# A minibinder on the surface of an EF-hand protein

The binder covers a stretch of helices and loops where nonpolar side chains lie among acidic residues and lysines. This surface belongs to an EF-hand domain-containing protein from Chytridiomycetes, and the 94-residue minibinder meets it with its first two helices. All structures and outcomes described here are computed predictions, not laboratory measurements.

Target sequence: MTIDKAKLLSSYAVFDSHPNGMLSLAEIDKALIHIAPDVAKDKPAIMRAYKASDKHGRQGAKKADGFISKDEFEGFVENLVKYDKIYKMFQGMDKDGDKRVNFTEFEAGRKKLGLTDGNARADFDEIDKNGGGFILFDEFCAYLTQF

Starting binder: MKEFKTSQEMYDYIVEIQEVIRKEMSKKLSDETWFEIHRLLYDFFYAFYNYEYGSASKEEKKIVFEKMKELIEQIEKMMEEAKKEIEENEKKNQ

The two are predicted to dock like this:
Amino acid sequence: MTIDKAKLLSSYAVFDSHPNGMLSLAEIDKALIHIAPDVAKDKPAIMRAYKASDKHGRQGAKKADGFISKDEFEGFVENLVKYDKIYKMFQGMDKDGDKRVNFTEFEAGRKKLGLTDGNARADFDEIDKNGGGFILFDEFCAYLTQF
Amino acid sequence: MKEFKTSQEMYDYIVEIQEVIRKEMSKKLSDETWFEIHRLLYDFFYAFYNYEYGSASKEEKKIVFEKMKELIEQIEKMMEEAKKEIEENEKKNQ
Repeated sequence: MTIDKAKLLSSYAVFDSHPNGMLSLAEIDKALIHIAPDVAKDKPAIMRAYKASDKHGRQGAKKADGFISKDEFEGFVENLVKYDKIYKMFQGMDKDGDKRVNFTEFEAGRKKLGLTDGNARADFDEIDKNGGGFILFDEFCAYLTQF
Repeated sequence: MKEFKTSQEMYDYIVEIQEVIRKEMSKKLSDETWFEIHRLLYDFFYAFYNYEYGSASKEEKKIVFEKMKELIEQIEKMMEEAKKEIEENEKKNQ
């Protein structure tokens, strides 16, 4: 499923219901249910995009529970497109549905996506820093954004 | 107090509450009250995300489940306070 970036960008008024030029996570969640329901299901991608959009230095706001300003909205949409694509890849690897990926799933997923550069075991072990034998969506995102 | 058996029931309830806030209260609230309510809503969605998609143990998920119930109570209380603020402001405009 391909996100319609232009549709999301043109829908700012649907998101900002107060209005006050600030978007809450609740507003984003509700708006996506209406305008992009397939994306709305991908809560980890939404949460990561929301958190990533705080990096532009809002003064006086708490980073973990901050709000997305109007100026940050395009960046949020760009991050959402990126992380939703990655989340769908992660879901395709997660055969057990336990929201984490073991080495066998990781290796097979890399081959399916044509990502055969490098050593799968070495990459997996670098991602799985605590040695638990599994990687999580946020760790997978960090791995992919290195390349 | 409502009884919730699943995190999904709590999520669905909060989505209904958010719709009431959007349609009936949002334009009438002070910015300060709006931010307070939406901070609680953020905390709820963050807890819901961790419950459904995080790596929490079975014991940790029990704690998060109770936290979500507690947040719903706080949101309901803030809703009542917000309604009172709106009523008081409308009386001043008479």

Each mutant is built on the best binder so far, called the baseline, and compared with it.

## Along helix 2

D31E leaves predicted affinity about the same. The binder's Asp31 hydrogen-bonds to His18 in a target loop, whereas the longer glutamate only brushes that histidine and nearby Asn20. The bond seems to contribute little, and the baseline keeps Asp31.

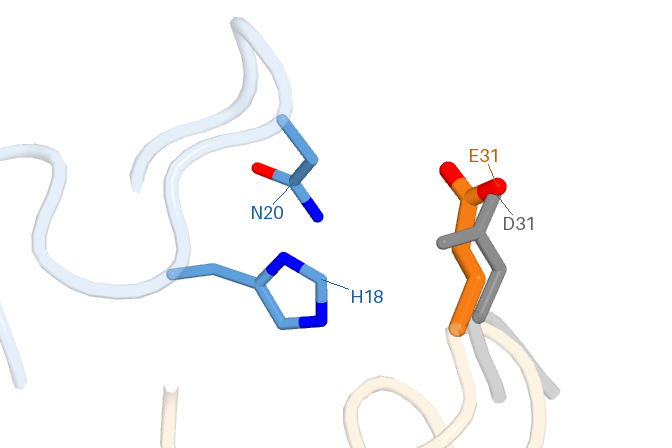
D31E beside target His18 and Asn20, with the old side chain in gray, the new one in orange and target residues in blue. The close-ups each come from a single predicted structure, whose polar contacts are dashed; some don't hold up in repeat predictions, and the text doesn't count them.

With Y42N, predicted affinity increases. The binder's Tyr42 rests against target Leu25 and Tyr50, while asparagine hydrogen-bonds to the Leu25 backbone and to Tyr50. Binder Phe35 and Tyr46 also gain packing, suggesting that a smaller residue lets the helix settle more closely. Asn42 joins the baseline.

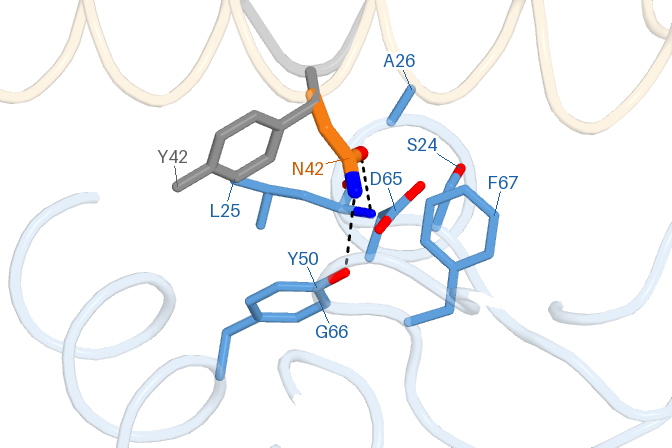
Y42N among target residues including Leu25, Tyr50 and Gly66.

Made together, F45Y and F48W increase predicted affinity. Binder Tyr45 retains the ring's packing against target Leu25, Ala26 and Asp29 and adds a hydrogen bond to Asp29. Binder Trp48 lies against target Lys43, where phenylalanine has no lasting contact. Either mutation could be responsible, and both are carried forward.

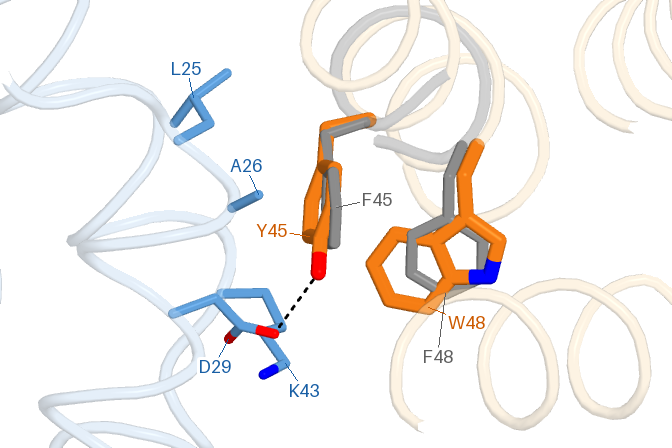
F45Y and F48W with target Leu25, Ala26, Asp29 and Lys43.

Predicted affinity decreases with W34V. The binder's Trp34 spans target His18, Asn20, Met22, Glu27 and Phe67, but valine reaches only His18. A small branched side chain probably cannot replace the broad indole surface over these residues, so Trp34 stays.

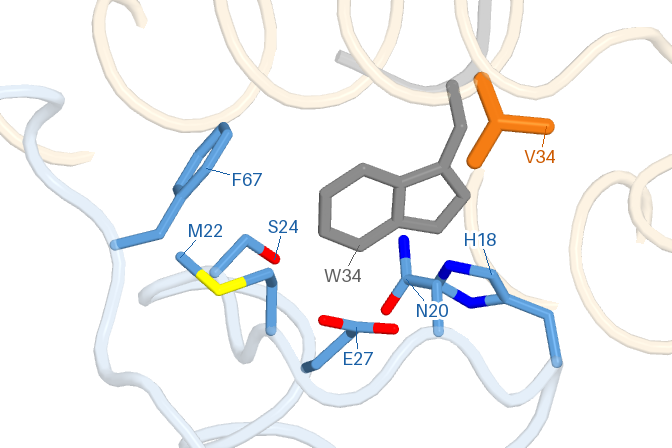
W34V with target His18, Asn20, Met22, Glu27 and Phe67.

L41V makes no appreciable difference to predicted affinity. Binder Leu41 sits against target Ala26, which the shorter valine hardly reaches. Unlike the wide patch at position 34, this small contact appears dispensable. The baseline retains leucine.

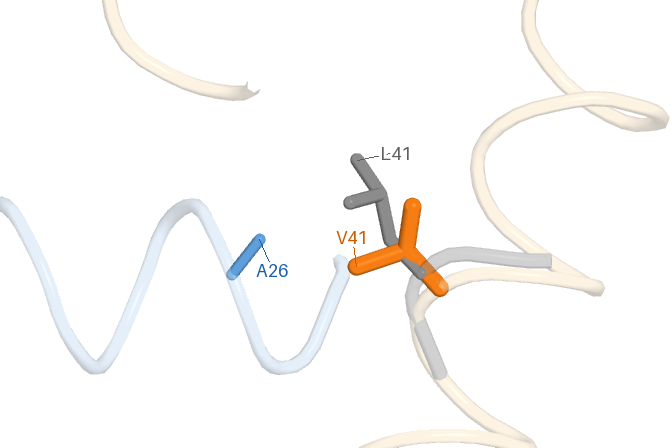
L41V opposite target Ala26.

## Helix 1 and its neighbors on helix 2

The pair S26T and Y45F leaves predicted affinity essentially level. Binder Thr26 keeps the backbone hydrogen bond to target His18 and adds packing on Ser17 and His18. Binder Phe45 packs as tyrosine does but cannot hydrogen-bond to target Asp29. The effects may both be small, or they may cancel. Neither mutation is kept.

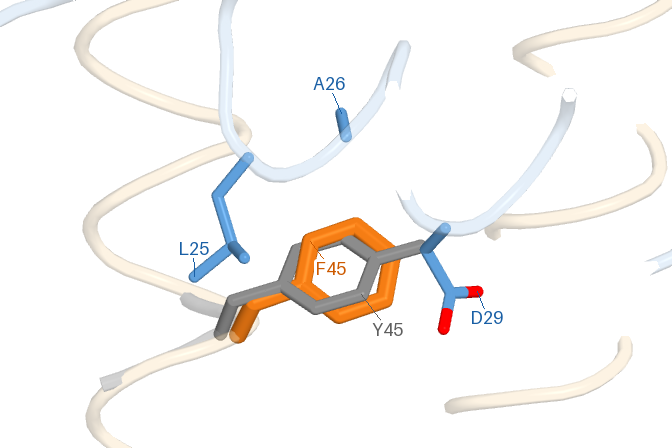
Y45F with target Leu25, Ala26 and Asp29.

R22E increases predicted affinity. Both side chains touch target Ser17, but glutamate also forms a salt bridge with target Lys30. Replacing a positive charge with a negative one near this lysine is the likely benefit, and Glu22 enters the baseline.

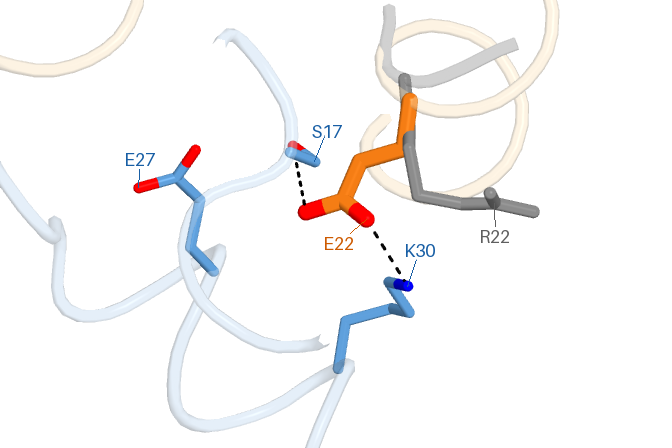
R22E near target Ser17, Glu27 and Lys30.

For Y11K, predicted affinity decreases sharply. The binder's Tyr11 packs against and hydrogen-bonds to both Asp29 and Lys43 of the target. Lysine makes a salt bridge with Asp29 but brings its positive charge close to Lys43. A neutral, polar ring apparently suits these opposite charges better than a residue that attracts one and repels the other. Tyr11 remains.

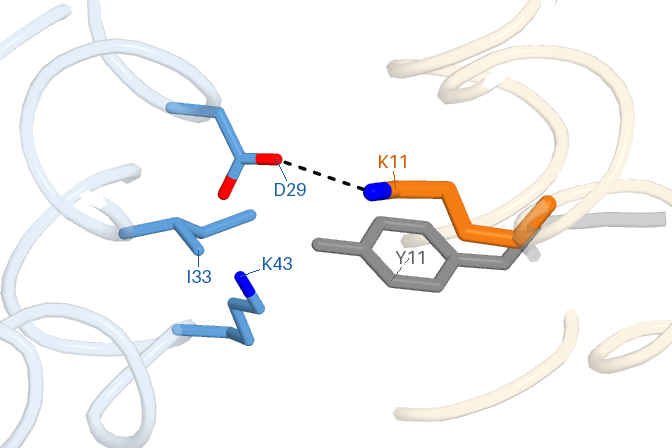
Y11K with target Asp29, Ile33 and Lys43.

Combining E22R with R39Y decreases predicted affinity. Binder Tyr39 lies against target Asp65 and Phe67, where arginine only grazes Lys63 and Phe67, but restoring binder Arg22 removes the salt bridge to target Lys30. Given the earlier R22E result, the reversal is the likely cause, and the effect of Tyr39 alone is unknown. Both mutations are dropped.

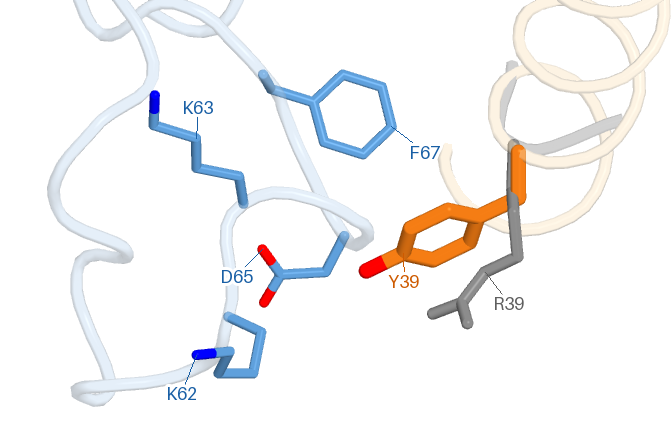
R39Y beside target Lys62, Lys63, Asp65 and Phe67.

## From the middle of helix 2 toward its end

H38Y and N42Y together bring a large decrease in predicted affinity. Binder Tyr38 loses histidine's hydrogen bond to target Ser24, and binder Tyr42 loses asparagine's bonds to target Tyr50 and the backbone of Leu25 and Gly66. Farther away, binder Tyr11 loses its hydrogen bonds too. The bulky rings may shift the binder, though their separate effects are unresolved. The baseline stands.

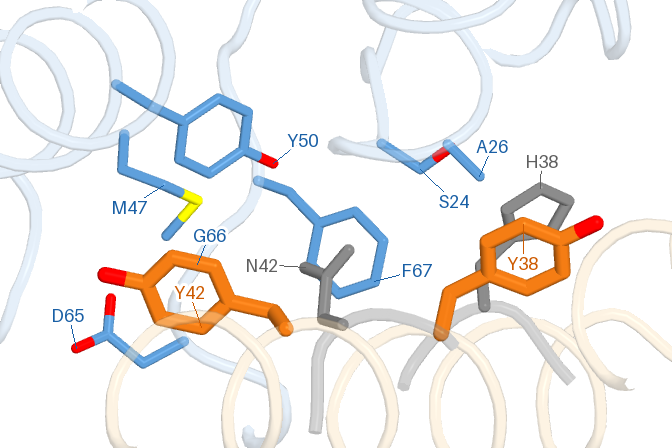
H38Y and N42Y among target Ser24, Ala26, Met47, Tyr50, Gly66 and Phe67.

When Y45F is paired with E52R, predicted affinity decreases. Binder Phe45 again lacks the hydrogen bond to target Asp29. Binder Glu52 has a salt bridge and a backbone hydrogen bond with target Lys99, whereas arginine puts a like charge beside it. Since Y45F is tolerated alongside S26T, the charge reversal is the stronger suspect, although it is not tested alone. Neither mutation is adopted.

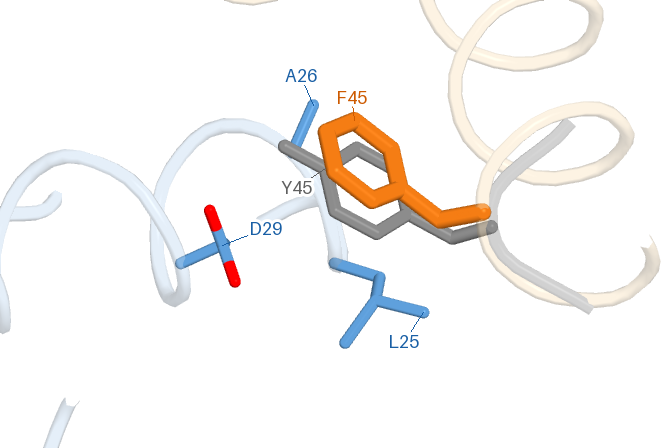
Y45F facing target Leu25, Ala26 and Asp29.

Predicted affinity holds roughly steady with N42L. Leucine replaces asparagine's hydrogen bonds with packing against the same target residues, Leu25, Tyr50 and Gly66. Elsewhere on the binder, Tyr11 loses hydrogen bonds while Gln18 and Arg39 gain them. The earlier advantage over tyrosine may therefore owe more to size than to polarity. Asn42 stays.

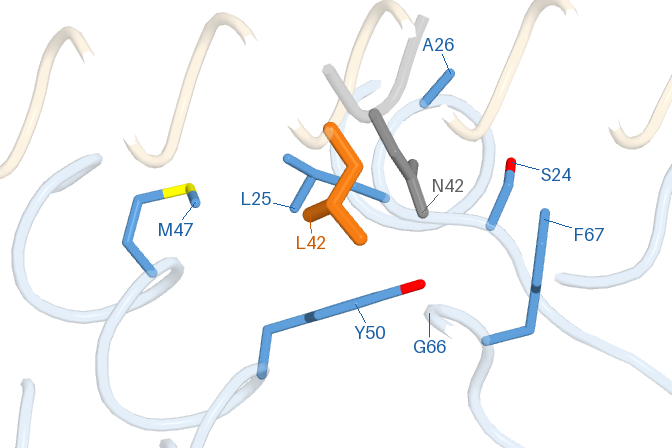
N42L with target residues including Leu25, Tyr50 and Gly66.

## The rims of the interface

K27T decreases predicted affinity. Lysine and threonine alike make only glancing contact with target Ser17 and His18, so the contacts do not explain the result. The baseline keeps Lys27.

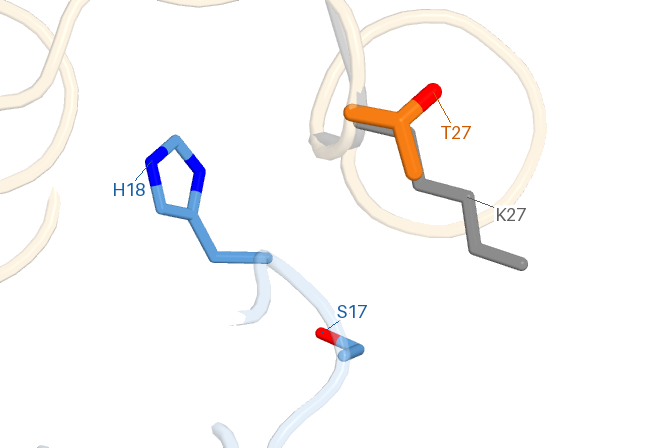
K27T near target Ser17 and His18.

Y53F has little effect on predicted affinity. Either ring rests against target Lys43, Pro44 and Lys99, which suggests that the hydroxyl is unimportant here. Binder Tyr53 is retained.

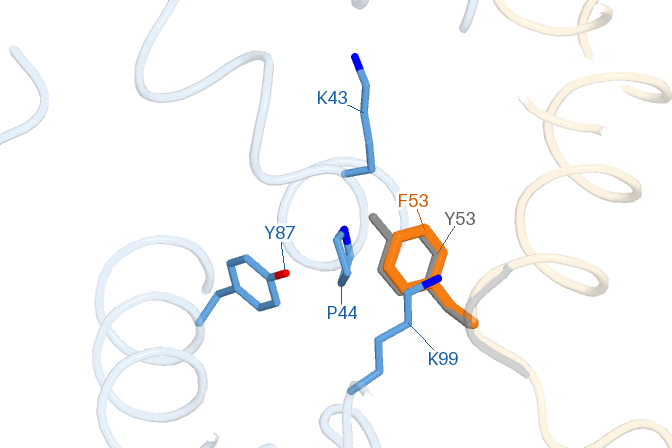
Y53F with target Lys43, Pro44, Tyr87 and Lys99.

At the same position, Y53L decreases predicted affinity greatly. Leucine still meets target Pro44 and Lys99 but loses Lys43, and binder Asn42 and Tyr46 no longer pack against target Leu25. Taken with the phenylalanine result, this points to the flat aromatic ring, which can lie along the nonpolar stem of a lysine. Tyr53 stays in the baseline.

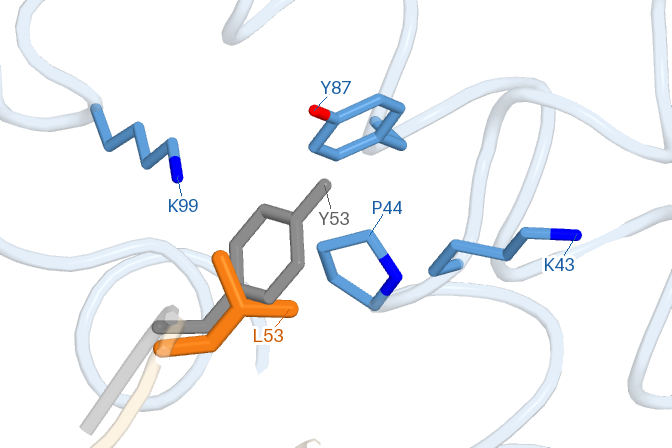
Y53L with target Lys43, Pro44, Tyr87 and Lys99.

## The patch around target Leu25

With Y46L, predicted affinity decreases. Binder Tyr46 covers target Leu25, Met47 and Lys51, while leucine falls short of Lys51. The hydrogen bond from binder Asn42 to target Tyr50 also disappears. The longer ring probably helps seat this part of the helix, and it is kept.

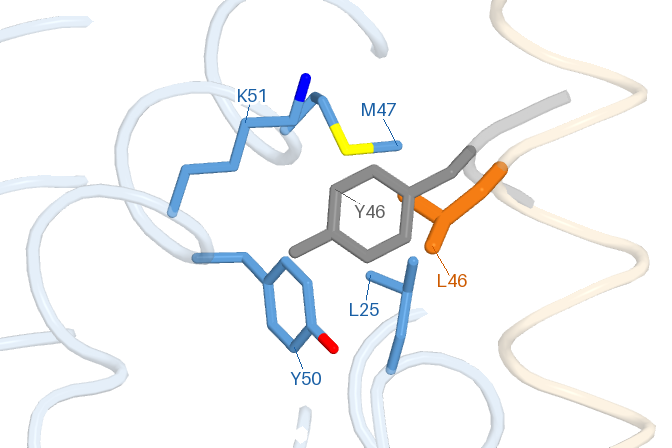
Y46L among target Leu25, Met47, Tyr50 and Lys51.

Y45E causes a steep decrease in predicted affinity. Glutamate still touches target Leu25 and gains a salt bridge with Lys43, but it gives up packing on Ala26 and puts a negative charge beside Asp29, tyrosine's hydrogen-bond partner. Binder Tyr11 also loses its bonds to target Asp29 and Lys43. As with Y11K, a charge seems poorly suited to this pair, and Tyr45 remains.

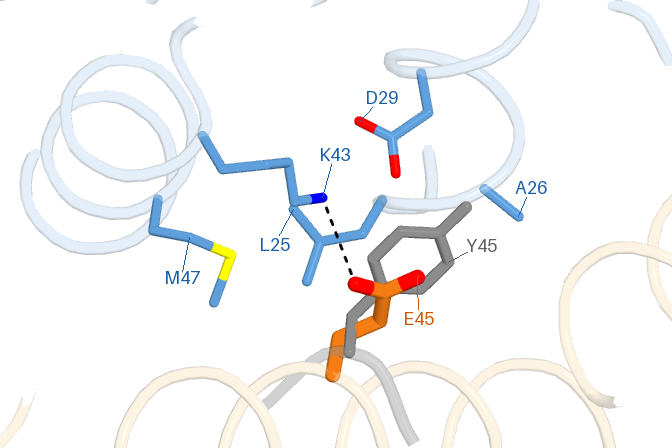
Y45E with target Leu25, Ala26, Asp29, Lys43 and Met47.

## The whole interface

The best design carries R22E, Y42N, F45Y and F48W. Its predicted affinity is far higher than that of the starting binder, and its interface is modelled with confidence.

Final binder: MKEFKTSQEMYDYIVEIQEVIEKEMSKKLSDETWFEIHRLLNDFYYAWYNYEYGSASKEEKKIVFEKMKELIEQIEKMMEEAKKEIEENEKKNQ

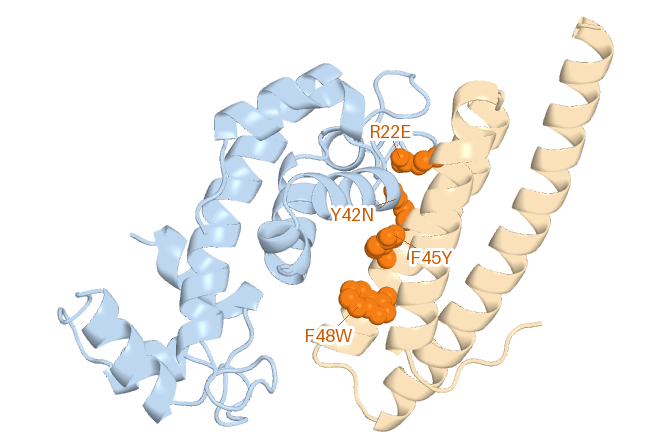
The final complex, with the target in pale blue, the binder in pale orange and the side chains that differ from the start as orange spheres.

The predictions favor a binder that covers this target with aromatic side chains: Trp34 over the target's His18 and Phe67, Tyr46 across its Leu25, Met47 and Lys51, and tyrosine or phenylalanine at position 53 against its Lys43 and Pro44. Smaller aliphatic replacements lower predicted affinity at each site. Near target Asp29 and Lys43, they favor neutral rings at binder positions 11 and 45, and the gain from Tyr45 cannot be separated from that of Trp48.

At binder position 42, the predictions prefer a medium-sized residue, asparagine or leucine, to tyrosine, and they give no reason to replace His38. They favor glutamate at position 22 facing target Lys30, and probably at position 52 facing target Lys99. Binder positions 31 and 41 tolerate the conservative changes tried, while Lys27 is preferred to threonine for reasons that remain unclear. The changes to avoid, on this computed evidence, are trimming the broad rings, crowding the middle of helix 2, and adding a charge that gains a salt bridge while sitting next to a like charge.